# Mutating a helical minibinder against a Rhizobium DUF551 protein

A tyrosine, able both to bury its ring and to form hydrogen bonds, sits on a strand in the binding site of this target, a DUF551 domain-containing protein from Rhizobium. The binder is a 79-residue helical miniprotein. All structures and binding effects here come from calculation, with nothing tested at the bench.

Target sequence: MELKWQTISDRSKVKDGRQIIIGAQDEAGFHYNVVFYHQPLEVWYGGPGIKVRDEDIERWAEIPAPE

Starting binder: SAELLRLIWRLQQISRKNPPAFELLKVAVDLYGERVEGDAKSPRFKELMKEAMRRAKKSYGKMSPEARRVFAEFMRALQ

This is the structural model for those sequences.
């Protein structure tokens, strides 16, 4: 079992408040974050100081349920 | 690694019922990412491990016992 990374920008089905994992890269390395969509402000929230615009998400994955 | 993802999924389920557990979920996912994309011996990974333990201790009374147990299991499996 592993994360199924998606690069498709159409995330409409997961903007229902469910949590997703996003991957991002910065100078310190590659980072995973858990975020959920805030409809009124149209951003993905990950807690204090973590707000990601939908267009800035490069890849994302749902948290897989155990088989 | 499959065990790590299973434990992350369990933390997600708990966080839906116990919002303080969301902090543990975020830390676990970040540690998982650093573990699979980076080097488990890196200074960054060790720093994240210390942060995770610090947050767990500060939130001890606000989290359900289940969330604490699952997170502890995750930390053991991560090492």
């Amino acid at each position: 079992m592993e994360l199924k990374w998606q690069t498709i920008s159409d995330r409409s089905k997961v903007k229902d408040g469910r949590q997703i994992i996003i991957g991002a890269q910065d100078e310190a390395g590659f980072h995973y974050n858990v975020v959920f969509y805030h409809q009124p402000l149209e951003v993905w929230y990950g807690g204090p100081g973590i707000k990601v615009r939908d267009e800035d998400i490069e890849r994302w994955a749902e948290i897989p349920a155990p088989e | 690694s499959a065990e790590l993802l299973r434990l992350i999924w369990r933390l997600q389920q708990i966080s839906r019922k116990n919002p303080p557990a969301f902090e543990l979920l975020k830390v676990a996912v970040d540690l998982y990412g650093e573990r699979v994309e980076g080097d488990a011996k890196s200074p960054r990974f060790k720093e994240l491990m210390k942060e995770a333990m610090r947050r767990a201790k500060k939130s001890y009374g606000k989290m359900s016992p289940e969330a604490r147990r699952v997170f502890a299991e995750f930390m053991r499996a991560l090492q």

The binder's first helix lies against the target's N-terminus and its I63–P66 loop, while the second crosses strands carrying the target's I21, Y32 and V34. Every mutation is in the binder, and each step is compared with the current lead, initially the starting design.

## Step 1: I8R

I8R has a strongly negative predicted effect. The original isoleucine rests against the target's I63, and with arginine the complex cannot be placed reliably. A long, charged side chain probably suits this greasy spot poorly.

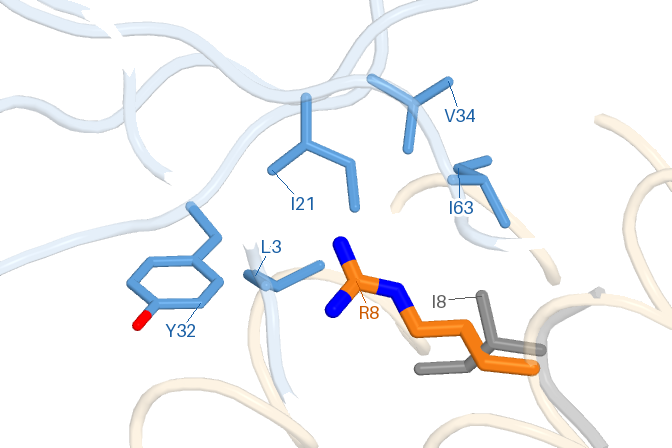
I8R overlaid on the earlier pose near target L3, I21, Y32, V34 and I63, with the old side chain gray, the new one orange and the target's residues blue. Dashes in these pictures mark polar contacts in a single prediction; the text goes by what most predictions agree on, which may be fewer bonds.

## Step 2: W9D/Y32F

The predicted effect of W9D/Y32F is also strongly negative. In the current lead, W9 covers the target's I63, P64, A65 and P66, and the binder's Y32 touches the target's L3 and Y32. The variant has no trustworthy pose. Trading a broad ring for a small acid looks the harsher change, but this pair cannot separate the two.

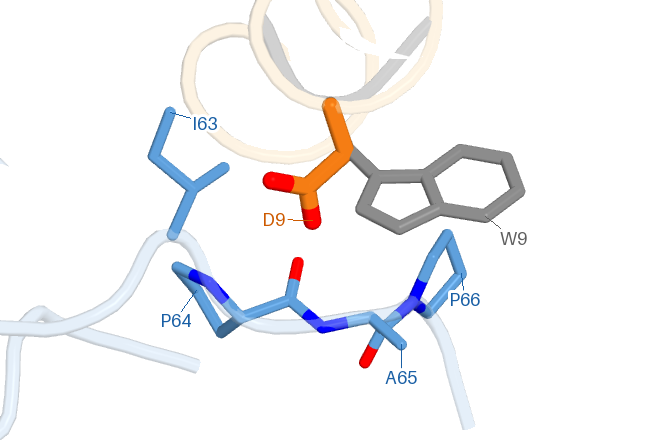
W9D overlaid on the earlier pose, with target I63, P64, A65 and P66.

## Step 3: E23V

For E23V, the predicted effect is neutral. Neither side chain at this second-helix position keeps in touch with the target, so the current lead stays.

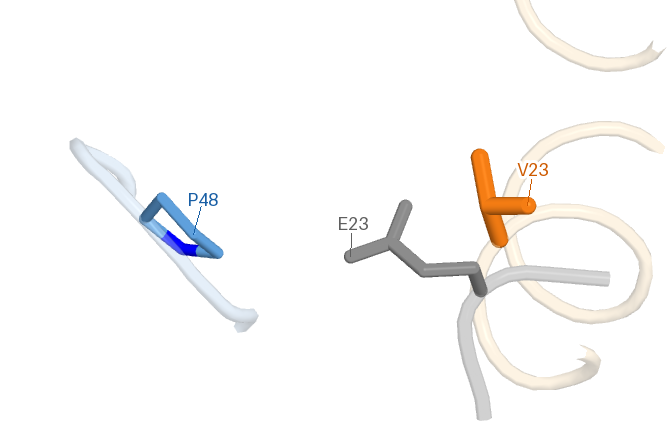
E23V with target P48.

## Step 4: A2V

A2V likewise comes out neutral in the prediction and is not kept. Both residues touch the target's M1, and valine's extra bulk finds no new partner.

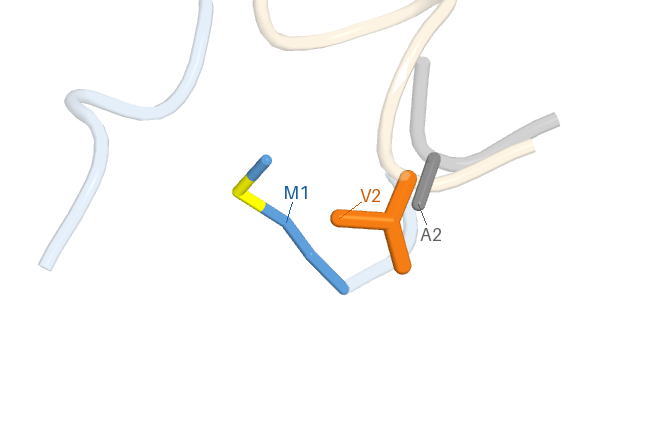
A2V with target M1.

## Step 5: W9F

With W9F, the predicted effect is strongly negative. No dependable binding pose remains, although phenylalanine is also aromatic. The likely explanation is that spanning the target's I63–P66 stretch takes tryptophan's larger ring system, a good partner for prolines.

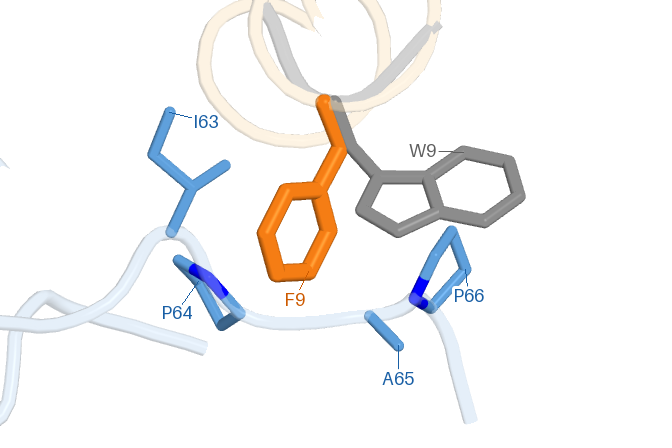
W9F overlaid on the earlier pose, with target I63, P64, A65 and P66.

## Step 6: S15Y

S15Y is another mutation with a strongly negative predicted effect. Serine, in the first helix, only grazes the target's Q19, and tyrosine leaves the pose uncertain. There may be no room for a ring here.

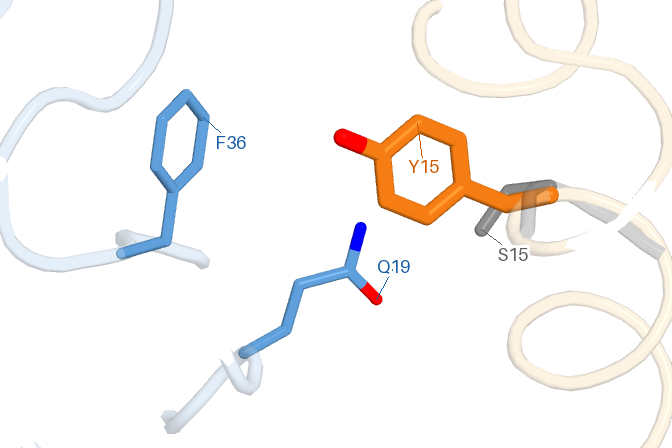
S15Y overlaid on the earlier pose, with target Q19 and F36.

## Step 7: P19D

The predicted effect of P19D is strongly negative. Neither residue holds a contact with the target, and the binder's F22 even gains one with the target's G46, so the contacts do not explain it. Proline might help shape the start of the second helix.

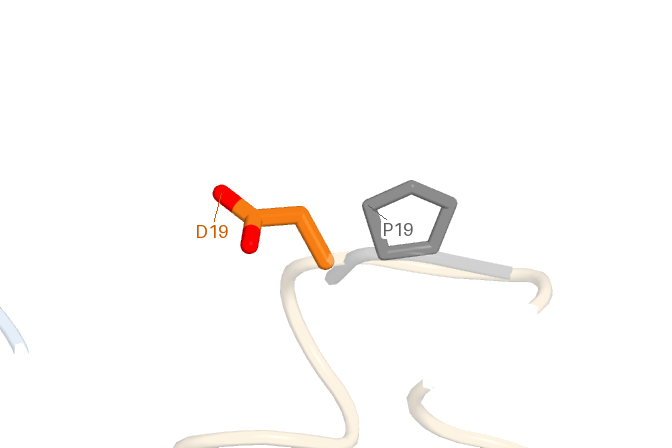
P19D, with no target residue near enough to draw.

## Step 8: Q12Y

Q12Y, too, has a strongly negative predicted effect. Glutamine hydrogen-bonds to the target's Q19 and leans on its I63, whereas tyrosine touches both without the bond. The binder's F22 reaches the target's G46, but the binder's R44 loses its hydrogen bond to the target's H31. Extra surface apparently cannot replace polar pairing.

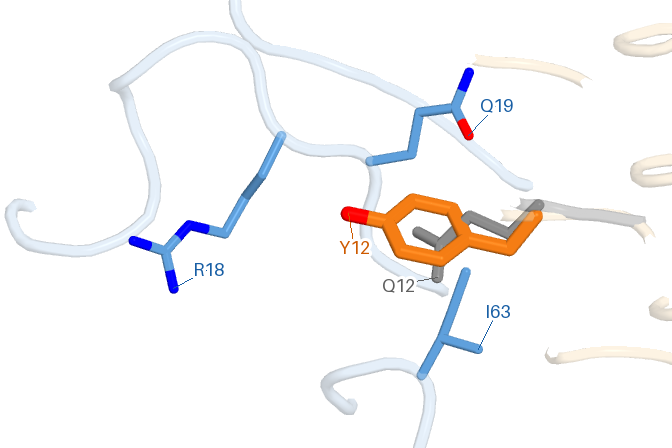
Q12Y with target R18, Q19 and I63.

## Step 9: Q12N

For Q12N the predicted effect is positive, and it becomes the current lead. Asparagine keeps both the hydrogen bond to the target's Q19 and the contact with its I63. The binder's F22 gains the target's G46, but that also happens in steps 7 and 8, so it is insufficient as an explanation. Perhaps the shorter amide makes the same bond with less flexibility to give up.

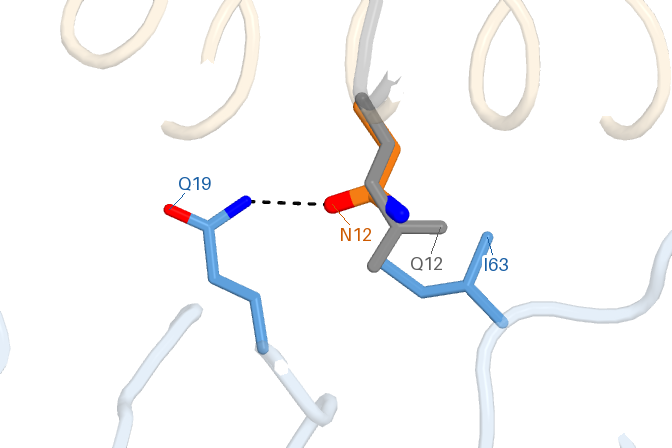
Q12N with target Q19 and I63.

## Step 10: N12R

N12R gives a strongly negative predicted effect. Arginine still touches the target's I63 but loses the bond to its Q19, and the binder's E37 parts from the target's F30. As with tyrosine, a large side chain seems unable to stand in for the amide.

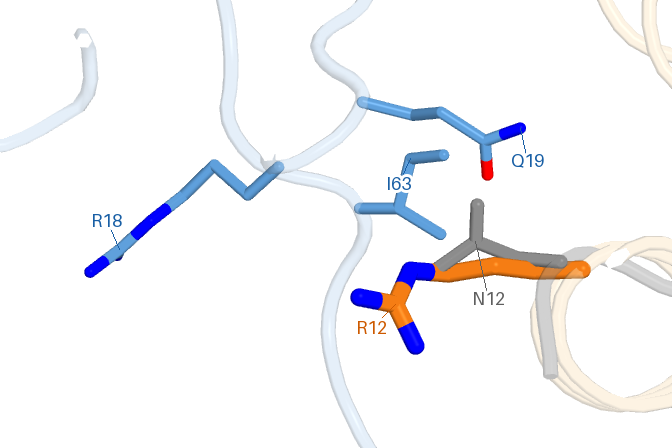
N12R with target R18, Q19 and I63.

## Step 11: L5F/G33Y

Together, L5F/G33Y have a strongly negative predicted effect. In the current lead, L5 nestles against the target's M1, E2 and L3, while G33 just brushes the target's Y32. With both rings added, the binder has no reliable placement. Crowding is plausible, though either mutation could be responsible.

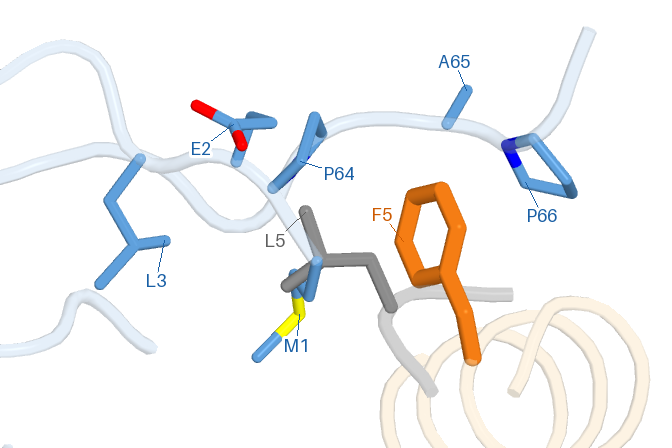
L5F with target M1, E2, L3, P64, A65 and P66.

## Step 12: G33I

The predicted effect of G33I is positive, and the mutation is carried forward. Where glycine offers no side chain, isoleucine meets the target's W5 and Y32. The binder's E37 gains a hydrogen bond to that W5 while leaving the target's F30, and the binder's V29 loses touch with the target's Y32. Isoleucine probably fills a hydrophobic gap, and it also suits a helix better than glycine.

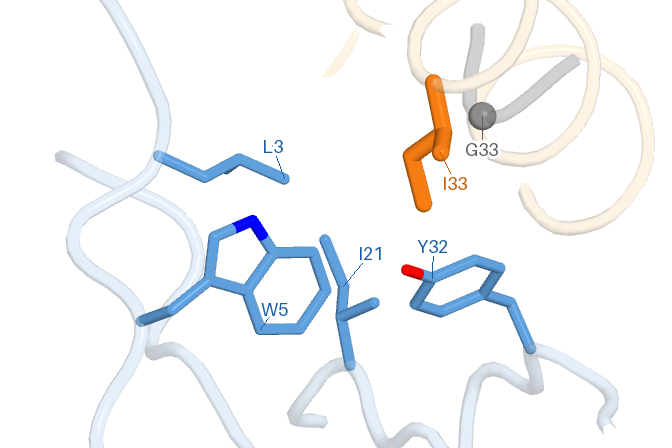
G33I with target L3, W5, I21 and Y32.

## Step 13: K26Q

K26Q is neutral in its predicted effect, so lysine stays. Lysine touches the target's V34 and hydrogen-bonds to the backbone of its G46. Glutamine preserves this, adding contact with the target's N33 and a bond to the V34 backbone. More contacts do not always improve a prediction.

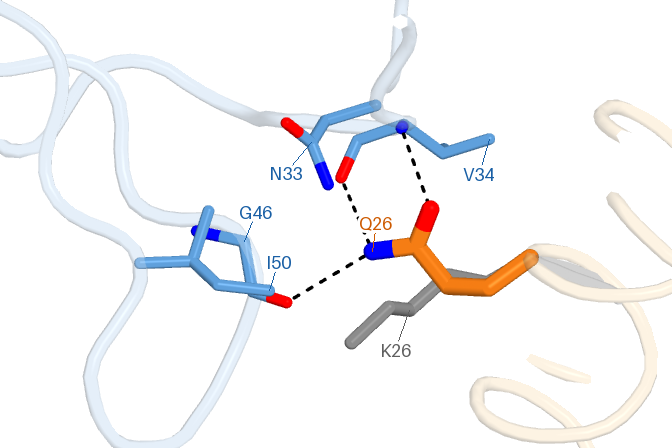
K26Q with target N33, V34, G46 and I50.

## Step 14: N12L/E37D

For N12L/E37D, the predicted effect is negative. Leucine touches the target's Q19 and I63 but cannot make the amide's hydrogen bond. The binder's S15, by now bonded to Q19, loses that bond, and the binder's F22 loses contact with Q19.

Meanwhile, E37 in the current lead hydrogen-bonds to the target's W5 and Y32 and forms a salt bridge with its R59, whereas the shorter aspartate only skims that Y32. Either set of losses could account for the result.

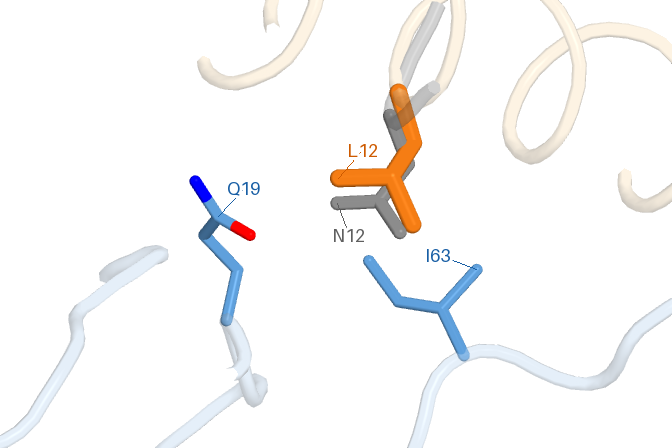
N12L with target Q19 and I63.

## Step 15: R10E/D30N

R10E/D30N has a positive predicted effect, and both mutations join the current lead. Position 10 has no lasting target contact before or after. At position 30, aspartate hardly reaches the target's Y32, but asparagine hydrogen-bonds to its backbone, perhaps because an amide can donate as well as accept. That is the visible gain, although the charge reversal at position 10 may also contribute.

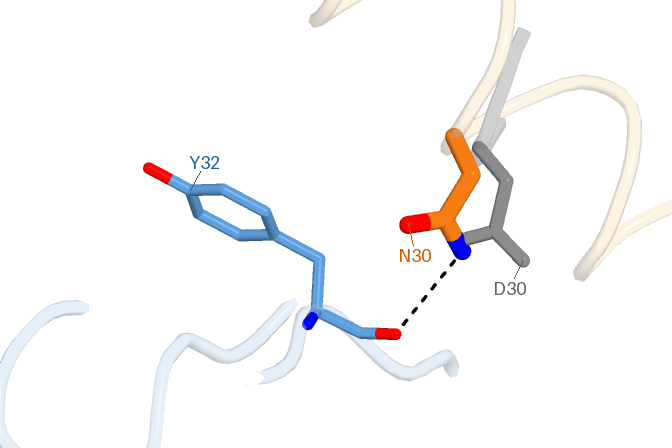
D30N with target Y32.

## Step 16: N18D/K26Q

The predicted effect of N18D/K26Q is neutral, and neither is kept. Position 18 lies in a binder loop and stays clear of the target with either residue. Glutamine 26 retains lysine's contacts and again adds a bond to the backbone of the target's V34, with no evident benefit.

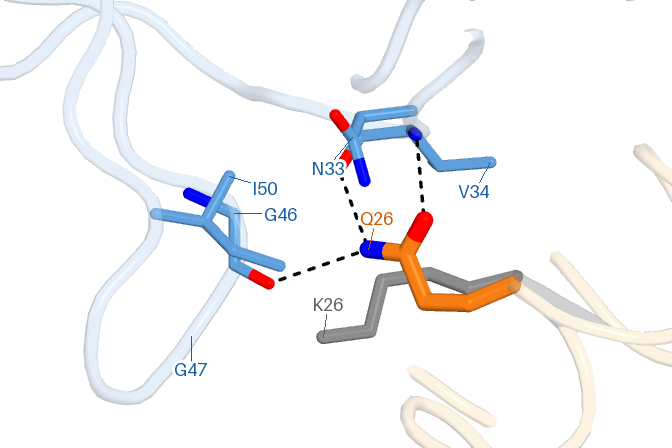
K26Q with target N33, V34, G46, G47 and I50.

## Step 17: S15I

With S15I, the predicted effect is negative. Serine hydrogen-bonds to the target's Q19, while isoleucine makes only glancing contact, and the binder's N12 loses its own bond to Q19. Together with S15Y, this suggests a place for a small, polar residue.

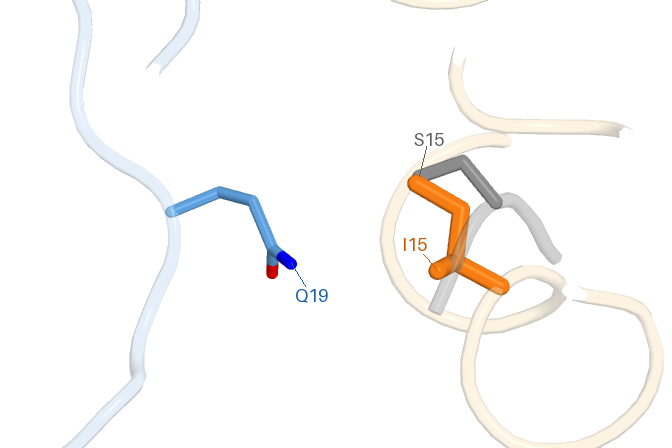
S15I with target Q19.

## Step 18: K26Q

On the current lead, K26Q alone again has a neutral predicted effect and is not adopted. It touches the target's N33 and V34 and bonds to the V34 and G46 backbones. The G46 bond that both residues make apparently needs no positive charge.

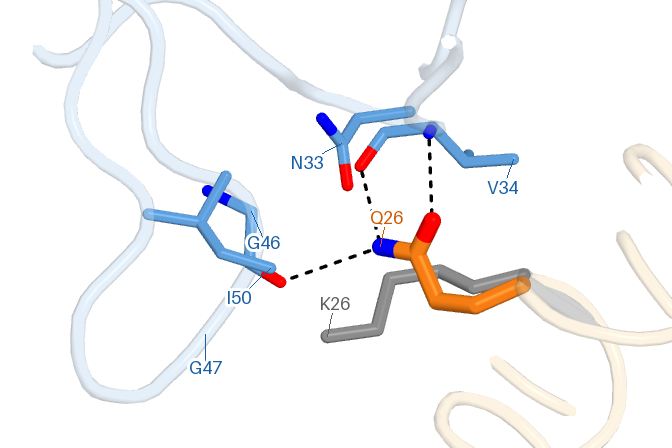
K26Q with target N33, V34, G46, G47 and I50.

## What this target wants from a binder

The best design carries R10E/Q12N/D30N/G33I. Its predicted binding is far better than the starting design's, and its interface is modelled with confidence.

Final binder: SAELLRLIWELNQISRKNPPAFELLKVAVNLYIERVEGDAKSPRFKELMKEAMRRAKKSYGKMSPEARRVFAEFMRALQ

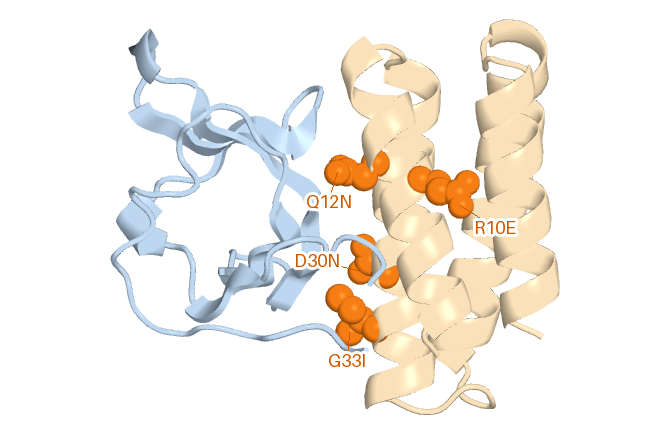
The whole final complex, with the target pale blue, the binder pale orange and side chains that differ from the start as orange spheres.

On the binder's first helix, the predictions favor tryptophan at 9 across the target's I63–P66 loop and isoleucine over arginine at 8. L5 covers the target's N-terminus, though it is never mutated alone. For the target's Q19, they favor small hydrogen-bonding partners: asparagine at 12 and serine at 15.

On the second helix, they favor isoleucine at 33 against the target's L3, W5 and Y32. The binder's F22, L25 and V29, all untested, surround the target's V34. Polar support comes from lysine or glutamine at 26 for the target's G46 backbone, asparagine at 30 for its Y32 backbone, and glutamate at 37 for its W5. The evidence for 30 and 37 rests on paired mutations.

The predictions argue against shrinking W9, putting bulky or greasy residues opposite the target's Q19, adding rings at 5 and 33 together, and swapping the binder's P19 for aspartate. The mutations tried at binder positions 2, 18 and 23 make little predicted difference.